Student: What surface does this nanobody cover on its target, a bacterial protein containing an RNA polymerase sigma-70 region 4 domain?

Target: MAKKWSEEDMGFLRNNFLYRSNGELAKHFGVTRKSIETKLRRMGLKRGDKLPRNRVETRKRLSAAQEQRLRKQAIKLLEAGLKSISIGKKKEAKWQLARVIREYPDIVDIASVAREYMQRLKTE

Starting nanobody: QVQLVESGGRLVQTGGSLRLSCAASGDIFLILREGWFRQAPGKEREFVAAIKRIDGSTYYADSVAGRFTISRDNAKNTVALQMNSLKPEDTAIYYCAARVLSESSPTQIYWGQGTQVTVSS

Modelled complex:
Amino acid sequence: MAKKWSEEDMGFLRNNFLYRSNGELAKHFGVTRKSIETKLRRMGLKRGDKLPRNRVETRKRLSAAQEQRLRKQAIKLLEAGLKSISIGKKKEAKWQLARVIREYPDIVDIASVAREYMQRLKTE
Amino acid sequence: QVQLVESGGRLVQTGGSLRLSCAASGDIFLILREGWFRQAPGKEREFVAAIKRIDGSTYYADSVAGRFTISRDNAKNTVALQMNSLKPEDTAIYYCAARVLSESSPTQIYWGQGTQVTVSS
Repeated sequence: MAKKWSEEDMGFLRNNFLYRSNGELAKHFGVTRKSIETKLRRMGLKRGDKLPRNRVETRKRLSAAQEQRLRKQAIKLLEAGLKSISIGKKKEAKWQLARVIREYPDIVDIASVAREYMQRLKTE
Repeated sequence: QVQLVESGGRLVQTGGSLRLSCAASGDIFLILREGWFRQAPGKEREFVAAIKRIDGSTYYADSVAGRFTISRDNAKNTVALQMNSLKPEDTAIYYCAARVLSESSPTQIYWGQGTQVTVSS
């Protein structure tokens, strides 16, 4: 029969839908992927802008372990850039932030932070 | 890892003022925003104020807007909450919080241990 969605279940969906696939969510609740898809749509939960096909194919090449390794590298380089800002080394900071953006585009949240700081440095 | 230590909570009279401070240490360059939450006895923890690290944008709960001011001292790595026109309803434990970039998820929240503010009639 149709699943009854509790407040706890809906809280889990809100907190996890950006970070877990519909397949993973379906397994968690013991429902079909289509049930998850329908529920997220009815809740108005969207995963943001659609990724280009080339980006989807690129993600298919990365395992979870590879993505985690790239994330560690991206954070380390971002932190170096932010440290350079703190000590007034603006040229080093720009170079480090540009490297984050260029070399780690698929680590979207880290690259987004690097772009925000780069934009701020350009206006100063 | 980020560690947060609050200070400045005490007993004050209605209408009085108080300044809270929060010192951050550890991976401080990965902090995206810092803020204050509070919890009164028998109530859930509620948002009070936040400041974005990159541009200093501030955000306030409606219940404190116009009375409280959040600010940041970059040289000291401290965040302050200036509380004016205090009311008994402001009585609570005040917690400093920081949202930090993490290796395993988009962000992680770190909390201080809290500082007690008591506003008497």

Tutor: It covers a helical surface running from target Q68 to S86 and from I110 to R120, along with nearby loops. Numbering is sequential along each chain, with no antibody scheme. All structures and outcomes here are model predictions, and experiments might disagree.

Student: The first trial is D55E in CDR2, where the binder's aspartate grazes target R120. Would you keep it or drop it?

Tutor: Drop it; predicted binding suffers. The longer glutamate sits near target E116, so like-charge repulsion may outweigh a new contact between binder A97 and target Y19.

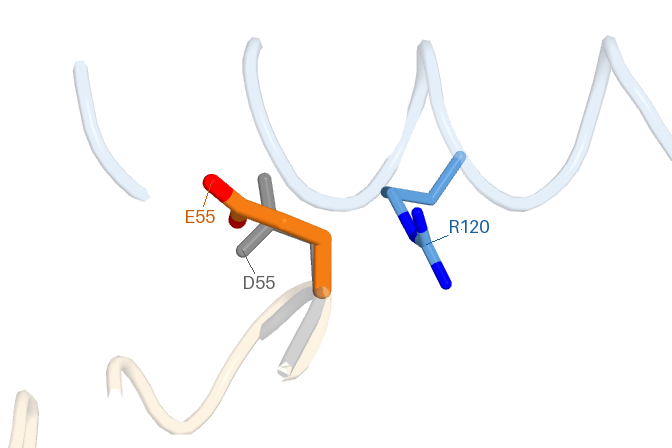
D55E beside target R120, with the old side chain gray, the new one orange and the target blue. Dashes in these pictures mark polar contacts in a single prediction; only those that persist from model to model count as bonds in the text.

Student: Binder L30 rests on target I75 and E79, L32 on V113, and the backbone of S102 hydrogen-bonds to R71. If the binder carried L30T, L32G and S102P, would binding get stronger?

Tutor: No, it is predicted to weaken greatly, with no reliable pose. Losing two leucines removes hydrophobic surface and proline constrains CDR3, but their effects can't be separated.

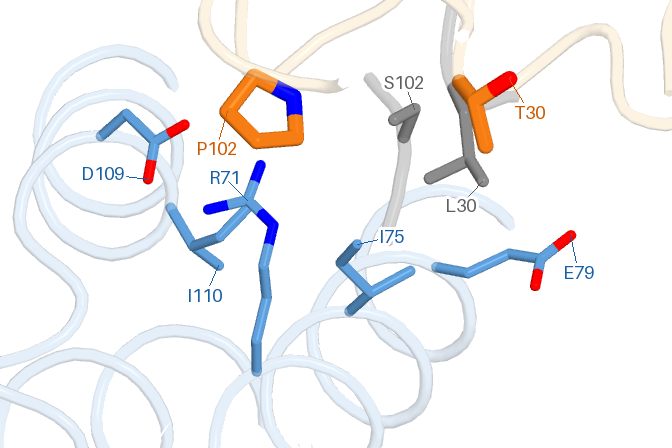
S102P and L30T with target R71, I75 and E79.

Student: Binder I54 lies against target E116, Y117 and R120, with a backbone hydrogen bond to R120. Tell me whether I54V affects binding.

Tutor: It seems to: modelled binding improves, and this becomes the parent sequence. Valine keeps the hydrogen bond and the packing on E116 and Y117. Perhaps the smaller branched side chain fits more easily, though no new contact explains the gain.

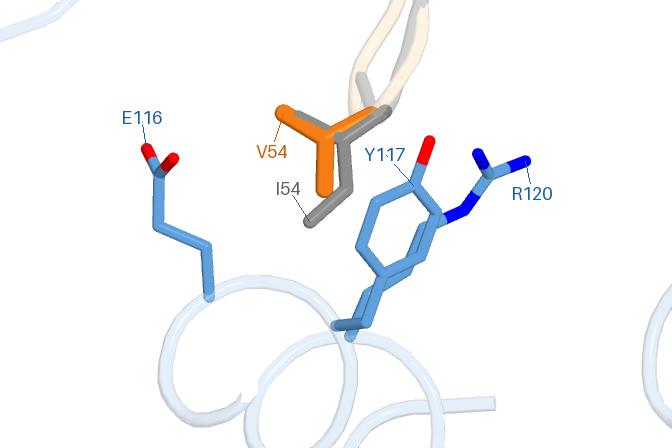
I54V with target E116, Y117 and R120.

Student: Binder F29 covers target L82, K83 and S86, R33 forms a salt bridge with D49, and L101 touches I110. Rate F29Y, R33L and L101W together.

Tutor: Very harmful, most likely; the prediction yields no dependable pose. Larger aromatics might crowd the helices, but no single mutation can be blamed.

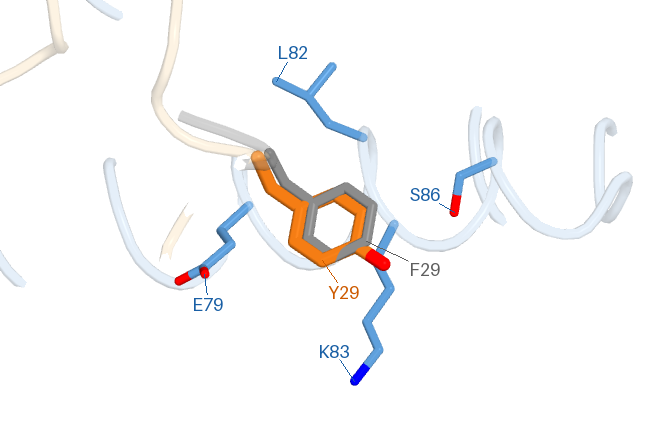
F29Y with target L82, K83 and S86.

Student: Binder K52 pairs with target E116 and hydrogen-bonds to the G48 backbone. Would you keep K52R?

Tutor: Either way; predicted binding hardly shifts, so the parent sequence stays. Arginine loses the G48 bond but preserves the salt bridge, which may be what counts here.

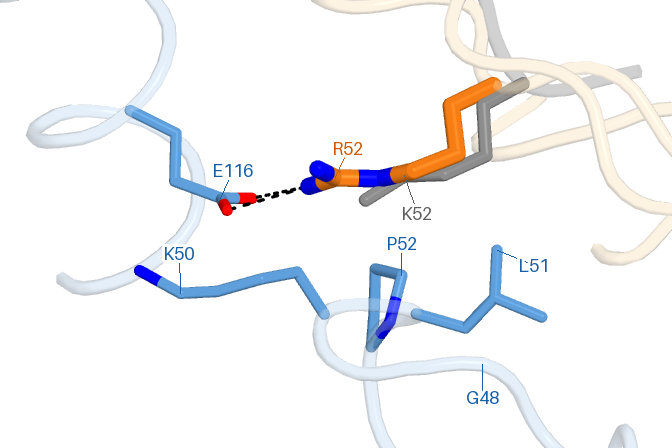
K52R with target G48 and E116.

Student: Binder V54 sits on target E116 and Y117, A97 brushes Y19, and E103 leans on K72. Would V54Q, A97Q and E103W strengthen binding?

Tutor: No, the model has it weakening sharply. Q54 adds a hydrogen bond to E116 and W103 reaches R71 and I75, but Q97 has no stable partner. The pose moves, and binder P106 loses its backbone bond to target R71. The new contacts apparently don't make up for the disturbance.

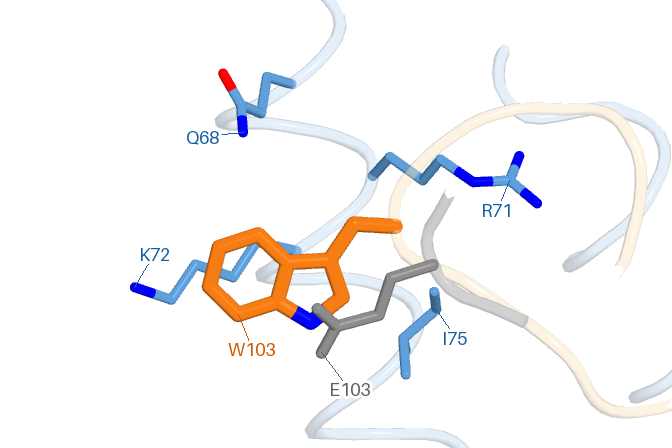
E103W with target R71, K72 and I75.

Student: Binder F29 lies on the target's L82 patch, R99 hydrogen-bonds to the L18 backbone, and S102 to R71. Do F29E, R99Y and S102Y affect binding?

Tutor: They seem to: predicted binding falls steeply, and no convincing pose emerges. A charge against L82 is one plausible cause, and bulky rings in CDR3 are another.

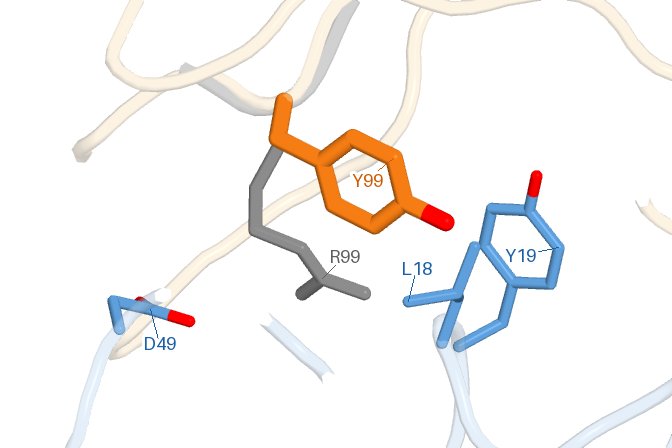
R99Y with target L18, Y19 and D49.

Student: Binder R33 and K52 pair with target D49 and E116 respectively, and V54 rests beside Y117. Rate R33K, K52R and V54F.

Tutor: Strongly harmful, by prediction. F54 still packs on the helix, but K33 only skims L18 and R52 has no lasting contact. Both salt bridges vanish despite the conserved charges. Since K52R alone is neutral, its companions or the combination are probably responsible.

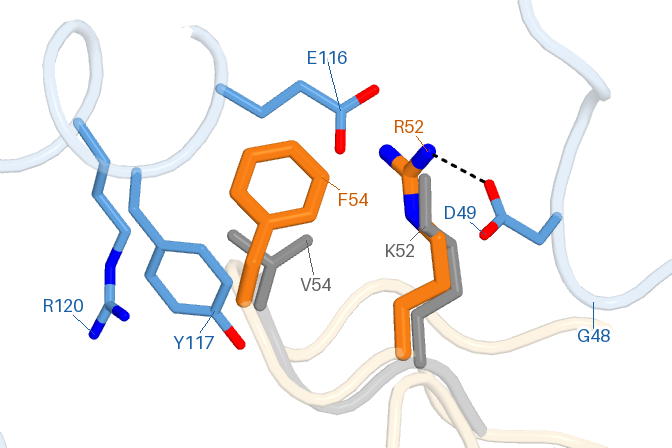
V54F and K52R with target E116, Y117 and R120.

Student: Binder L30 contacts target I75 and E79, R53 lightly touches Y117 and R120, and V54 packs alongside. Keep or drop L30H, R53V and V54N?

Tutor: Drop them; computed binding suffers badly, with no trustworthy pose. Two hydrophobic contact residues turn polar, which could matter, but R53V may contribute too.

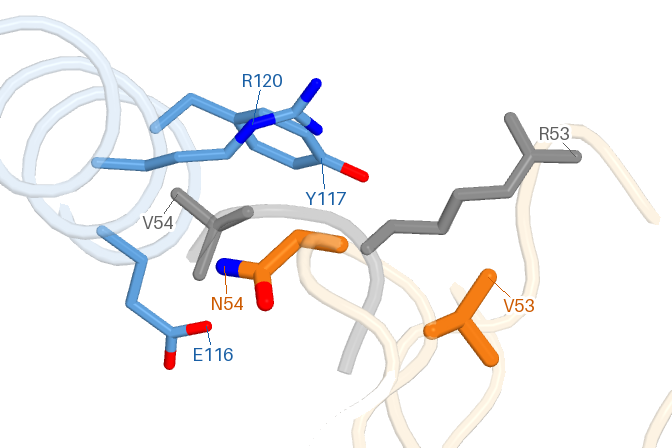
V54N and R53V with target E116, Y117 and R120.

Student: Binder R33 bridges to target D49, E34 has no steady partner, and K52 holds G48 and E116. Would R33V, E34T and K52R make binding stronger?

Tutor: Yes, it is predicted to get stronger, and all three enter the parent sequence. V33 packs on target L18 and Y19, and T34 grazes Y19. R52 keeps the E116 salt bridge, lies along L18 and K46, and hydrogen-bonds to the K46 backbone. Binder framework residue F47 also gains target N15 and Y19. Closer hydrophobic packing around that loop plausibly repays the lost salt bridge, though the credit belongs to the set.

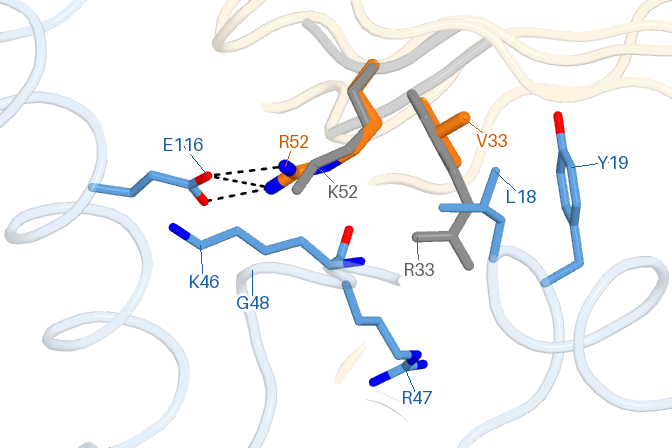
K52R and R33V with target L18, Y19, K46 and E116.

Student: Binder L32 now touches target D49 and V113. Tell me whether L32F affects binding.

Tutor: It seems to: modelled binding weakens greatly. Phenylalanine keeps D49 but loses V113, and binder R52 comes off target L18. The ring may be too large for the space leucine fills.

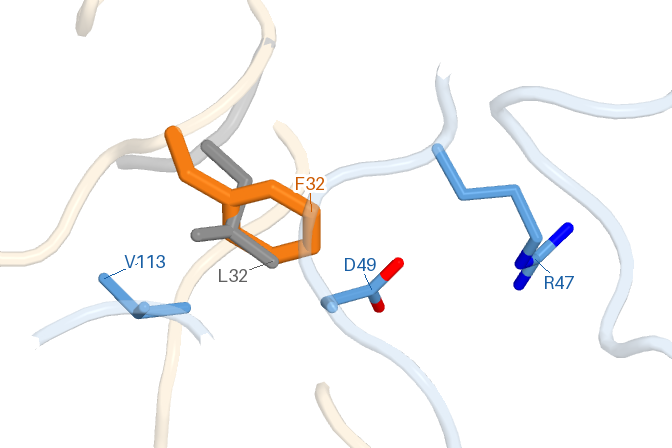
L32F with target D49 and V113.

Student: Binder L101, in CDR3, sits against target I110 and V113. Rate L101F.

Tutor: Very harmful, the prediction suggests. The ring lies on charged R71 and D109 instead, and binder L32 loses target D49. Leaving two aliphatic partners probably costs more than binder Y59 gains from a new bond to the target's K46 backbone.

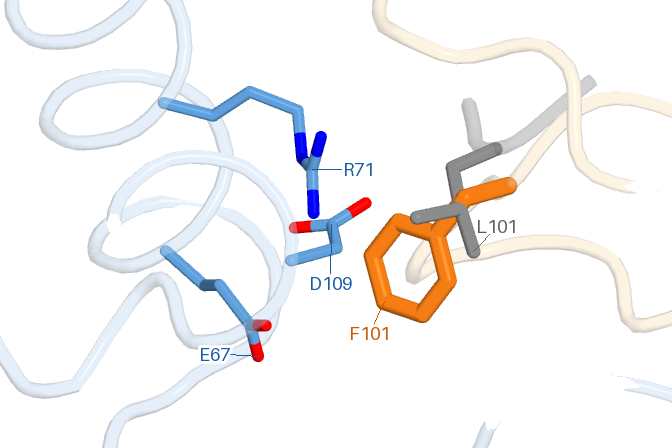
L101F with target R71 and D109.

Student: Binder L30 lies on target I75 and E79, while T34 and A98 just reach Y19. Would you keep L30W, T34I and A98Y?

Tutor: Drop them; predicted binding suffers. W30 moves to L82 and Y117, hydrogen-bonding to the latter, while binder F29 leaves K83 and S86 for I75 and E79. I34 still grazes Y19, and Y98 finds no steady partner. The CDR1 rearrangement may be the cost, but it isn't isolated.

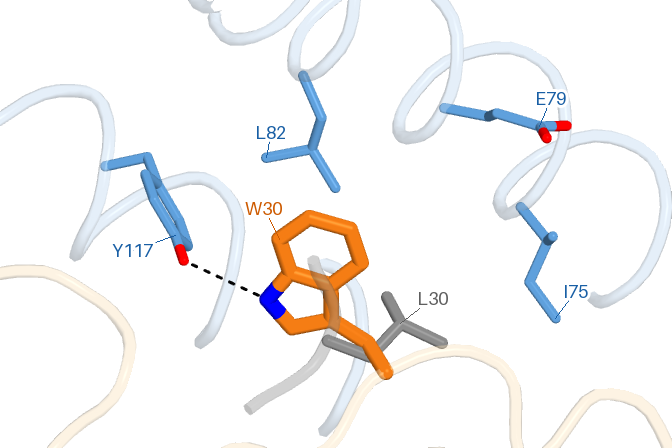
L30W with target I75, E79, L82 and Y117.

Student: Binder R99 packs on target L18 and Y19, bonds to the L18 backbone and pairs with D49, though it sits near positive R47. Would R99V strengthen binding?

Tutor: No, it is expected to weaken instead. Valine retains only the L18 packing, the pose shifts, and binder G35 and F37 lose target Y19. Arginine seems to supply both the reach and the polar bonds this site needs.

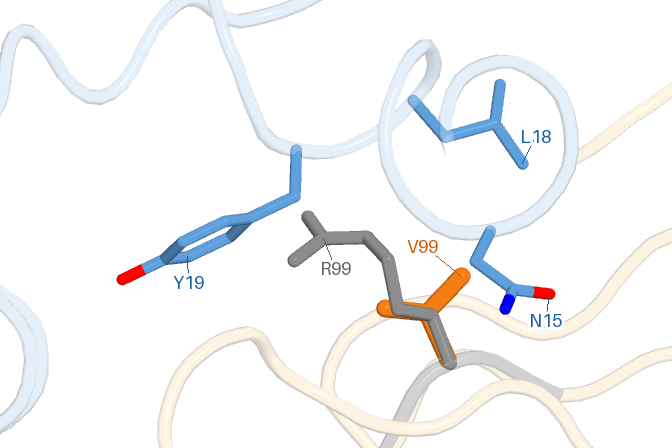
R99V with target L18 and Y19.

Student: Binder V33 covers target L18 and Y19, R52 links L18, K46 and E116, and S104 skims Q68. Do V33T, R52Y and S104G affect binding?

Tutor: They seem to: computed binding weakens. T33 loses Y19, and Y52 gives up L18 and the K46 backbone bond, with only a hydrogen bond replacing the E116 salt bridge. G104 gains a backbone bond to R71, and binder D55 pairs with target K46. The looser hold on L18 and Y19 may outweigh those gains.

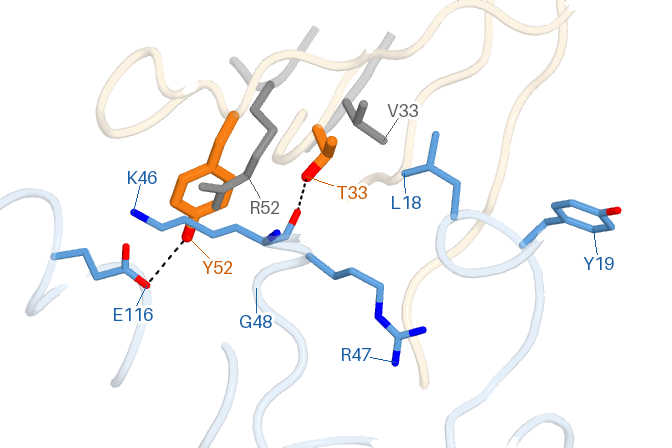
R52Y and V33T with target L18, Y19, K46 and E116.

Student: Binder L32 touches target D49 and V113, R52 spans K46 and E116, and Y59 covers F17, L18 and L45. Rate L32D, R52H and Y59F.

Tutor: Severely harmful, according to the model. The pose changes: D32 bonds to Y117, H52 to R120, and F59 lies on K50, while binder F29 loses target L82 and K83. Placing an acid near D49 and losing the E116 salt bridge could both contribute.

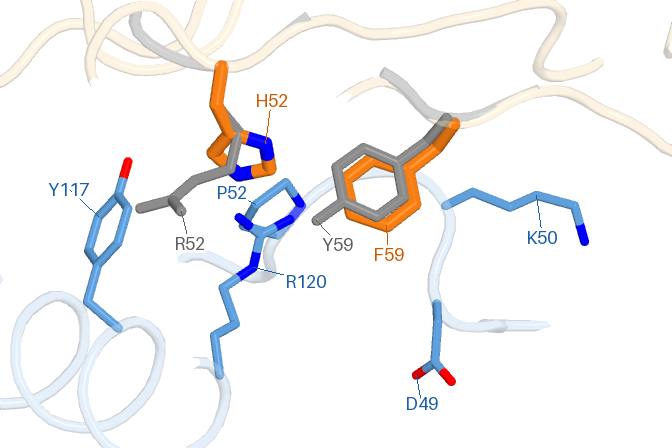
R52H and Y59F with target D49, K50 and R120.

Student: Which design comes out best overall?

Tutor: The one carrying R33V, E34T, K52R and I54V. It is predicted to bind far better than the start, with a confidently modelled interface.

Its sequence is: QVQLVESGGRLVQTGGSLRLSCAASGDIFLILVTGWFRQAPGKEREFVAAIRRVDGSTYYADSVAGRFTISRDNAKNTVALQMNSLKPEDTAIYYCAARVLSESSPTQIYWGQGTQVTVSS

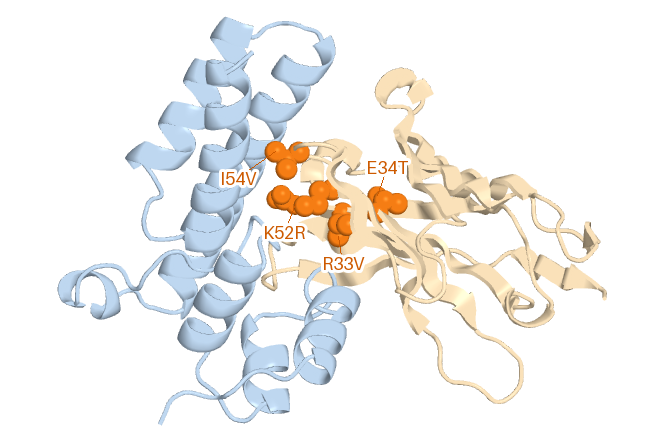
The final complex, with the target pale blue, the binder pale orange and the mutated side chains as orange spheres.

Student: So what does this target want from a binder?

Tutor: The predictions favor enclosing target L18 and Y19 with binder V33, F37, F47, Y59 and R99. They favor arginine at binder position 99, pairing with target D49, and, alongside V33 and T34, arginine at 52, linking target K46 and E116.

On the helices, they favor leucines at binder positions 32 and 101 against target V113 and I110, and a compact valine at 54 beside Y117. Binder F29 and L30 cover the target's I75 to S86 stretch, and the CDR3 backbone bonds to target R71, though those positions change only in combinations.

They disfavor phenylalanine at binder position 32 or 101, a longer acid at 55 near target E116, and trading R99 for valine. Added bulk or an extra hydrogen bond tends not to pay when it displaces existing contacts.